The target is a DUF1876 domain-containing protein from Actinomycetes.

Target sequence: MHTTTWSVEIFIGEHEDHTHAEARLTTAKSGRELSGEGTARRNPSDPDVPEIGDELATARALSDLAHKLLETAADDIGSMTHERVHLYR

Starting nanobody, numbered sequentially along the chain: EVQLVESGGGLVQAGGSLRLSCAASGFTSSFTIFTWYRQAPGKEREWVAAIGSGGSTKYADSVKGRFTISRDNSKNTVYLQMNSLKPEDTAVYYCNVKIIDRGLELKSYWGQGTQVTVSS

Modelled complex:
Amino acid sequence: MHTTTWSVEIFIGEHEDHTHAEARLTTAKSGRELSGEGTARRNPSDPDVPEIGDELATARALSDLAHKLLETAADDIGSMTHERVHLYR
Amino acid sequence: EVQLVESGGGLVQAGGSLRLSCAASGFTSSFTIFTWYRQAPGKEREWVAAIGSGGSTKYADSVKGRFTISRDNSKNTVYLQMNSLKPEDTAVYYCNVKIIDRGLELKSYWGQGTQVTVSS
């Protein structure tokens, strides 16, 4: 059985009613680094609850990272075959 | 279709209590934030209490210690227990739900409101 471990770090910054999150993926062997970003903004007339700040921004950052990872897989396949690869979503 | 129906409003003497209910339907997301807002005549709508999907609560300073928000997920219903009511609490009370959908979009829905009148 072979296993590979990757790591994702979440960096969260808050300023006033804005939250920005970055999700950084590092592969153990290649050192390749991919990052996704997400934001969330609280309407000043709404209560300051974590679900519409840190958690939403983080979810968006992870979603962005997932899409970028898929794009990287498509590029790697195309590079190996010298053909354009179309991935279905 | 998302629907919110408030109930429990009425006329009460100062120092009295009321319990508001908000029955929610028309969504399946578990990522929801319920907030009670109120609007007095001639004033802007303001939030008074909120409860998140993780169960954490937040209260406006003007109601802290007097109001308690709670939710019953089995009934998809949110409550606002209002104690030690004051004439300044007189307002139309609105239930709001913010829903985070699968596209990670924050959507906001409102009930029609229930009148609370506190007489001196």

All structures and binding effects described here are computed predictions, not experimental measurements.

## Variant 1: L104H

The L104H replacement in CDR3 is expected to hurt binding. In the starting design, Leu104 lies against the target's helical residues Ala59 and Arg60, and its backbone hydrogen-bonds to Arg60. With histidine, the model cannot place the binder reliably. A polar ring is probably a poor substitute for leucine against a methyl group and the aliphatic stem of an arginine. The starting design remains the current lead.

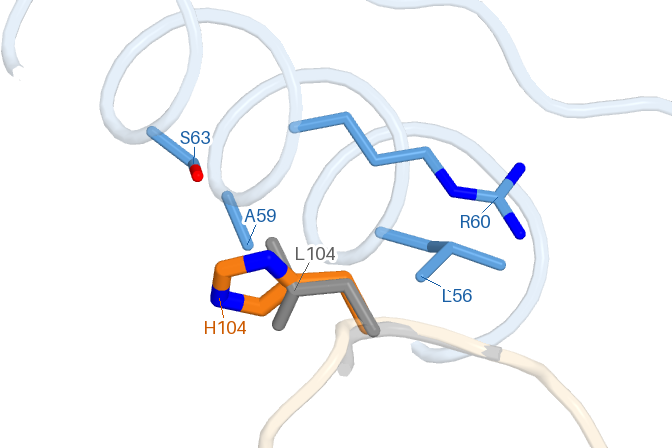
Position 104 in L104H, with the old side chain in gray, the new one in orange, and target residues Leu56, Ala59, Arg60 and Ser63 in blue. Here and below, any dashes link polar atoms that lie close in one sampled model; the text counts only contacts that most of the models share.

## Variant 2: K58D

With K58D in CDR2, the nanobody is far less likely to bind, by the model. Lys58 rests against Asp48 in a target loop and hydrogen-bonds to its backbone, whereas the variant has no dependable docked arrangement. Aspartate is shorter, cannot donate that bond and would bring negative charge up to an acidic loop, any of which could explain the loss. Lysine stays.

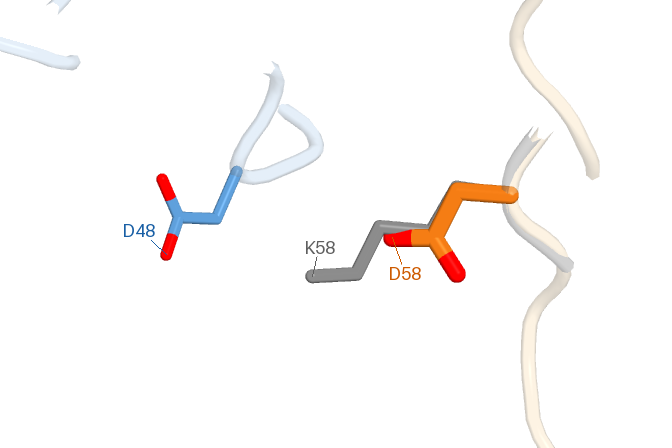
K58D beside target Asp48, with the variant laid onto the earlier design's pose.

## Variant 3: S56G

S56G, also in CDR2, is predicted to bind much worse. Ser56 only grazes the target's Glu51, yet without it the binder's placement becomes uncertain. So light a contact does not explain the result, though glycine might loosen an already glycine-rich loop. The replacement is dropped.

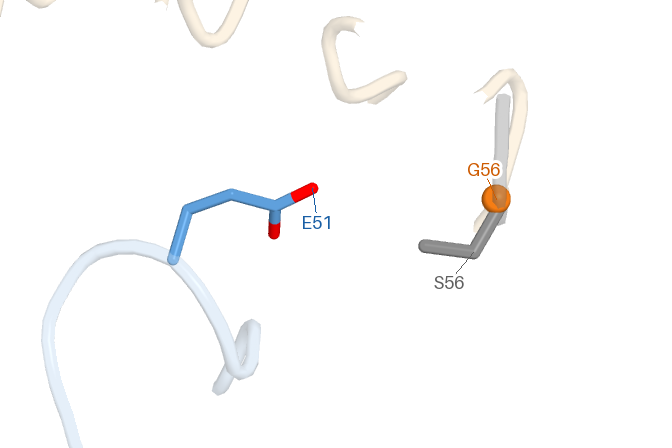
S56G near target Glu51, with the variant laid onto the earlier design's pose.

## Variant 4: S53R

Replacing CDR2's Ser53 with arginine, S53R, is expected to help. Both residues hydrogen-bond through their backbone to the target's Glu51, so the direct contacts do not account for the gain. A plausible reason is the added positive charge near a helix carrying Glu51 and Glu55. This variant becomes the current lead.

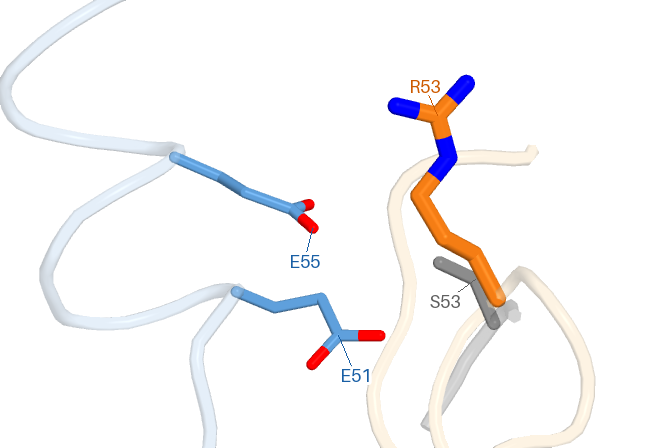
S53R with target residues Glu51 and Glu55.

## Variant 5: F31K

F31K in CDR1 is predicted to bind worse than the current lead. Phe31 brushes the target's Glu51 and Glu55, while Lys31 makes no persistent contact. Elsewhere the binder's Glu105 gains a salt bridge with the target's Arg60, so the contacts offer no clear reason for the decline. Evidently a positive charge near these glutamates is not enough in itself, and Phe31 is kept.

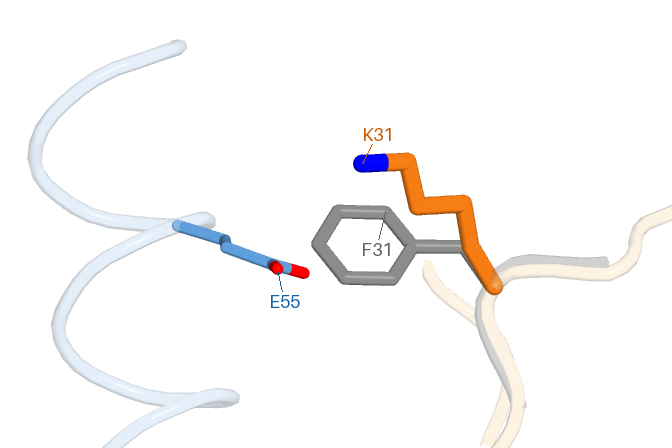
F31K near target Glu55, with the old binder laid onto the new pose.

## Variant 6: L104I

The L104I replacement is expected to hurt binding severely. Leucine's packing on the target's Ala59 and Arg60, with its backbone bond to Arg60, gives way to a complex the model cannot settle. Isoleucine is just as large and hydrophobic, but branches closer to the backbone. Together with the histidine result, this suggests that leucine's particular shape matters here, and it stays.

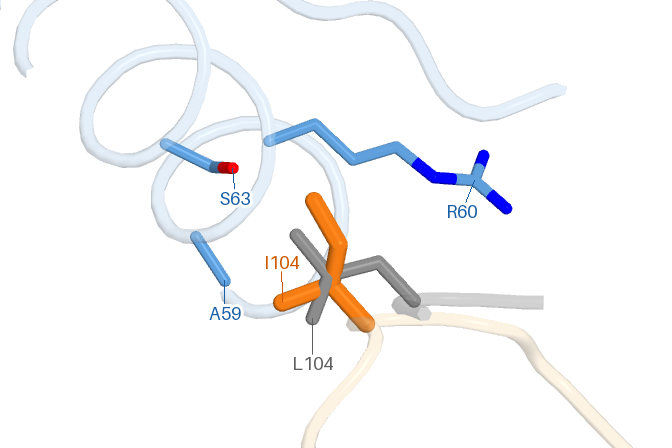
L104I with target residues Ala59, Arg60 and Ser63.

## Variant 7: T35V

T35V, in CDR1, leaves predicted binding essentially unchanged. Threonine and valine have nearly the same shape, and each sits against the target's Pro47. Trading the hydroxyl for a methyl makes no evident difference in this background, so the current lead keeps Thr35.

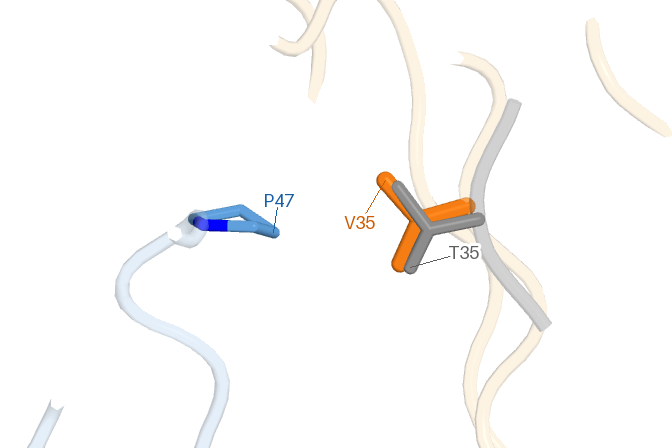
T35V beside target Pro47.

## Variant 8: F31N

With F31N, the nanobody is about as likely to bind as the current lead, by the model. The faint contacts of Phe31 with the target's Glu51 and Glu55 disappear, and asparagine forms nothing lasting in their place. The ring therefore looks dispensable, and the earlier penalty probably came from lysine itself. The replacement is not adopted.

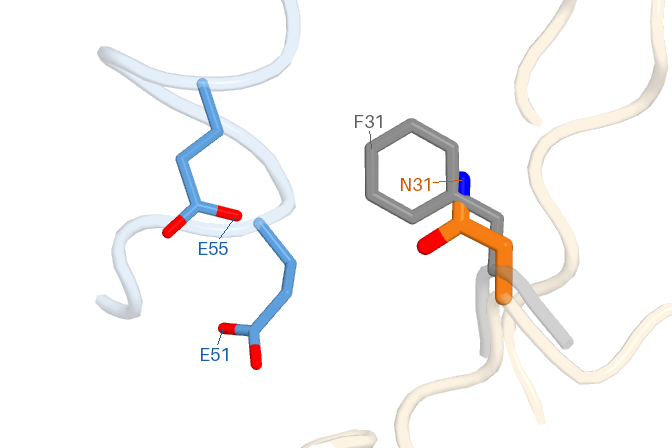
F31N with target residues Glu51 and Glu55.

## Variant 9: L106V

Shortening a CDR3 side chain with L106V is expected neither to help nor to hurt. Leu106 packs against the target's Ile52, whereas valine only skims Leu56. That packing appears to be expendable, at least when a smaller aliphatic residue fills the position. The current lead retains leucine.

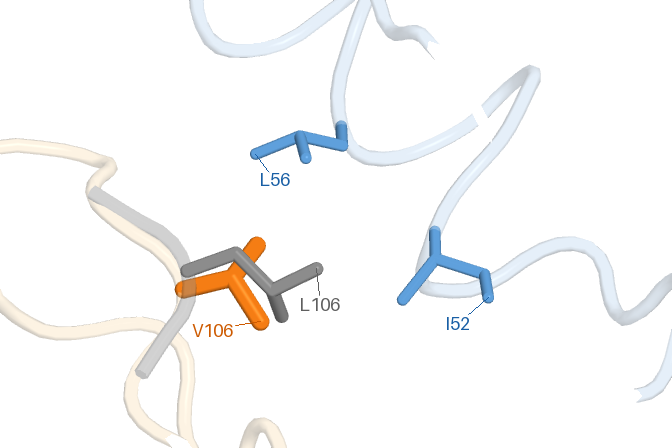
L106V with target residues Ile52 and Leu56.

## Variant 10: A50L

A50L in CDR2 makes binding less likely, by the model. Ala50 sits against the target's Pro47, and leucine keeps that contact while also reaching Val49. However, the framework residue Trp47 loses its packing on the target's Asp46. The extra bulk may keep the target loop from seating against the framework, so alanine is retained.

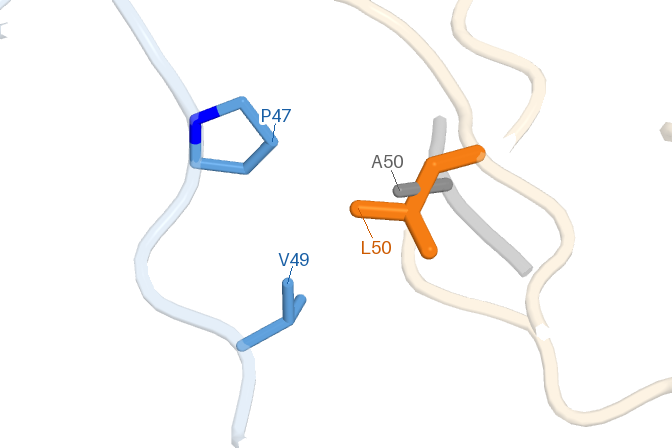
A50L with target residues Pro47 and Val49.

## Variant 11: I100Y

The CDR3 variant I100Y is predicted to bind worse. Ile100 packs on the target's Leu56; tyrosine does too, and adds a hydrogen bond to that residue's backbone. The contacts alone do not explain the loss. Perhaps the long, rigid ring fits the helix less comfortably than a compact aliphatic group. Ile100 stays.

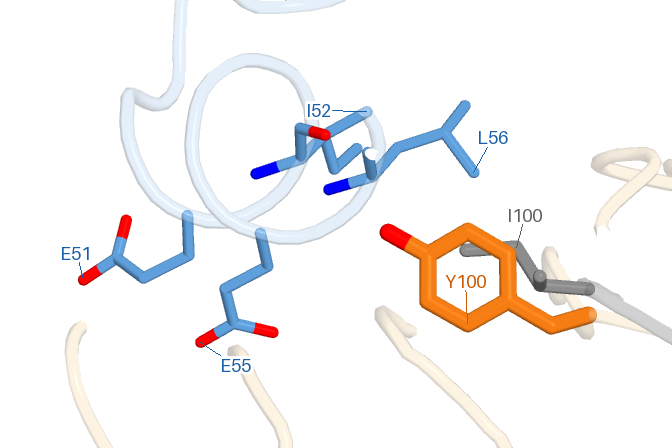
I100Y with target residues Glu51, Ile52, Glu55 and Leu56.

## Variant 12: I33A

I33A in CDR1 is predicted to bind better. Ile33 touches the target's Val49, Glu51 and Ile52, and alanine keeps only Ile52, but CDR2 gains. The backbones of Gly54 and Gly55 now hydrogen-bond to the target's Glu51, and Ser56 packs on its Pro50, although Lys58 gives up its bond to the Asp48 backbone.

Isoleucine may have been acting as a spacer, and removing its bulk seems to let CDR2 close around the start of the target helix. This variant, carrying S53R and I33A, becomes the current lead.

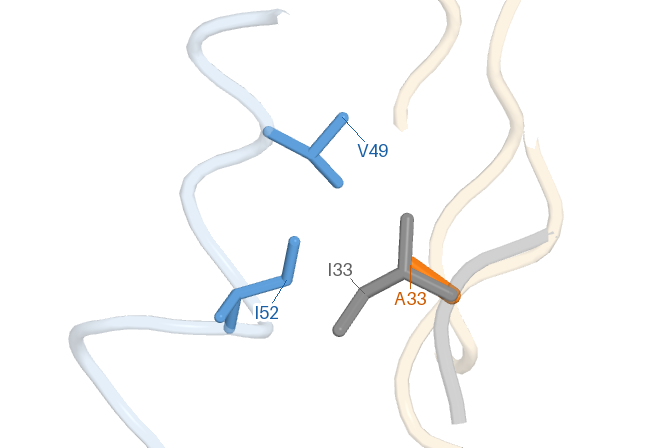
I33A with target residues Val49 and Ile52, the old binder laid onto the new pose.

## Variant 13: G52A

G52A in CDR2 is predicted to bind about as well as the current lead. Gly52 makes only glancing contact with the target's Val49 and Glu51, while alanine packs against Glu51. The binder's Lys58 recovers its bond to the Asp48 backbone, but Gly54 and Gly55 lose theirs to Glu51, and Ser56 leaves Pro50. These gains and losses appear to cancel, and glycine is kept.

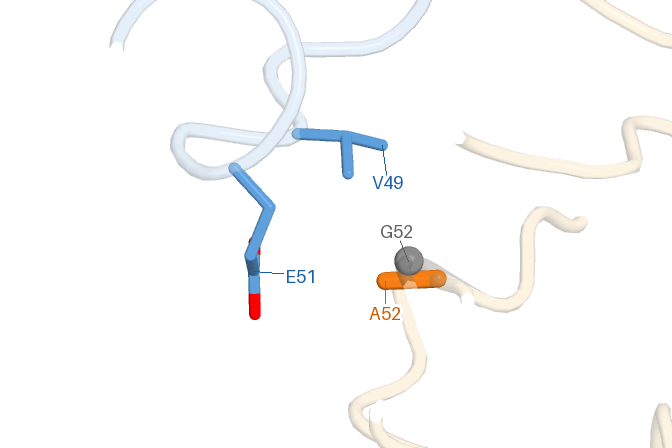
G52A with target residues Val49 and Glu51.

## Variant 14: L106Y

L106Y leaves the nanobody much less likely to bind, by the model. Tyrosine keeps leucine's packing on the target's Ile52, adds Leu56 and hydrogen-bonds to the Ile52 backbone. Over in CDR2, though, Ser56 loses contact with the target's Pro50. Since valine was tolerated here, excess bulk is the likelier problem, with the ring perhaps shifting the binder on the helix. The replacement is discarded.

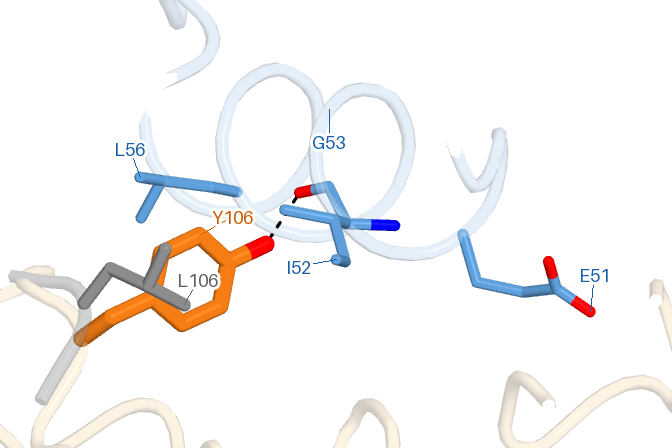
L106Y with target residues Glu51, Ile52, Gly53 and Leu56.

## Variant 15: T35V

T35V, now made alongside I33A, is expected to help. Valine packs on the target's Pro47 just as threonine does, so the contacts show no reason for the gain. The backgrounds of the two T35V variants differ only at position 33, and the fit allowed by alanine may make a wholly nonpolar neighbor more valuable to the proline. This variant becomes the current lead.

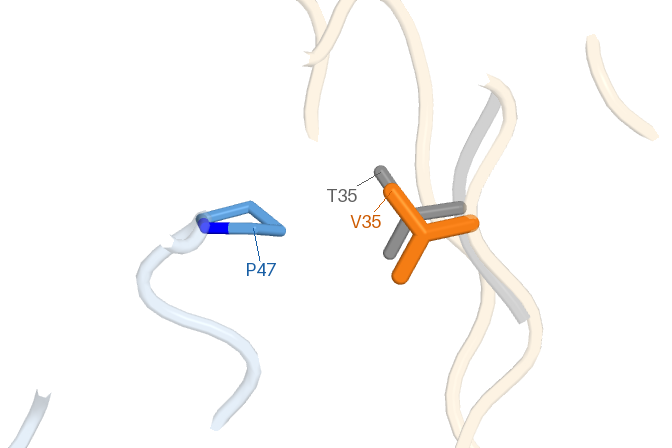
T35V against target Pro47.

## Variant 16: A33L

The A33L replacement is expected to hurt. Leucine keeps alanine's contact with the target's Ile52 and adds Val49, and the binder's Lys98 gains packing on Asp46. In exchange, the binder's Thr32 loses its hydrogen bonds to Glu55 and the Glu51 backbone, and Gly55 loses its backbone bond to Glu51. As with isoleucine, a larger side chain seems to hold the neighboring loops away from their polar partners. Alanine stays.

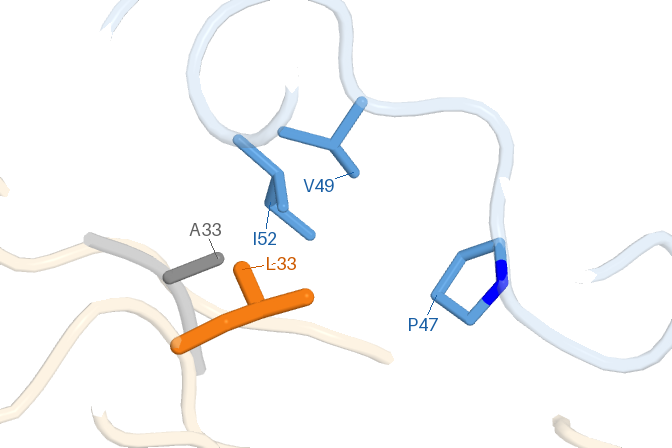
A33L with target residues Pro47, Val49 and Ile52.

## The final design

The best design carries I33A, T35V and S53R. It is predicted to bind far better than the starting nanobody, and its interface is modelled with confidence.

Final sequence: EVQLVESGGGLVQAGGSLRLSCAASGFTSSFTAFVWYRQAPGKEREWVAAIGRGGSTKYADSVKGRFTISRDNSKNTVYLQMNSLKPEDTAVYYCNVKIIDRGLELKSYWGQGTQVTVSS

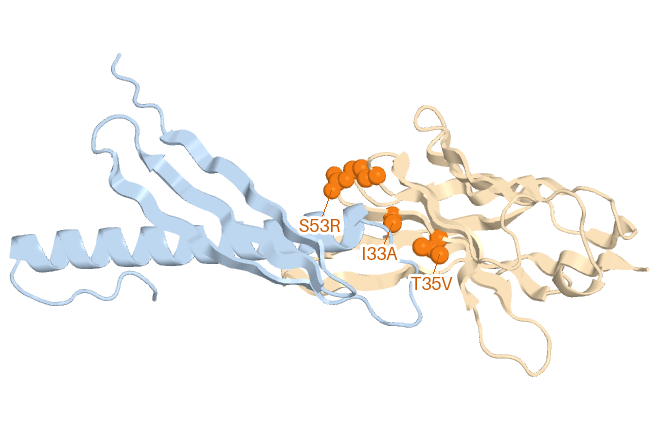
The whole final complex, with the target in pale blue, the binder in pale orange and the side chains that differ from the start as orange spheres.

## What this target wants from a binder

Along the target loop from Asp46 to Asp48, the predictions favor a close nonpolar seat for Pro47, made by the binder's Val35, Trp47 and a small Ala50. Polar and basic residues surround it: Tyr37 hydrogen-bonds to Asp46, Lys98 forms a salt bridge with it, and Lys58 lies against Asp48. The framework residues and Lys98 were never varied, so their importance is inferred from contacts alone.

At the target's Glu51 and Glu55, the predictions favor hydrogen-bond donors and a well-placed positive charge. Gly54, Gly55 and Ser56 bond to Glu51, Thr32 bonds to both glutamates, and Arg53 pairs with Glu55 in the final model. A small residue at binder position 33 appears to make room for this network.

Farther along the helix, aliphatic side chains are preferred: Leu106 on the target's Ile52, with valine tolerated, Ile100 on Leu56, and leucine in particular at 104, against Ala59 and Arg60. The binder's Glu105 adds a salt bridge to Arg60.

The predictions argue against aspartate at binder position 58, glycine at 56, lysine at 31, and histidine or isoleucine at 104. They also disfavor extra bulk at 33, 50, 100 and 106, where larger side chains make additional contacts of their own yet lower predicted binding.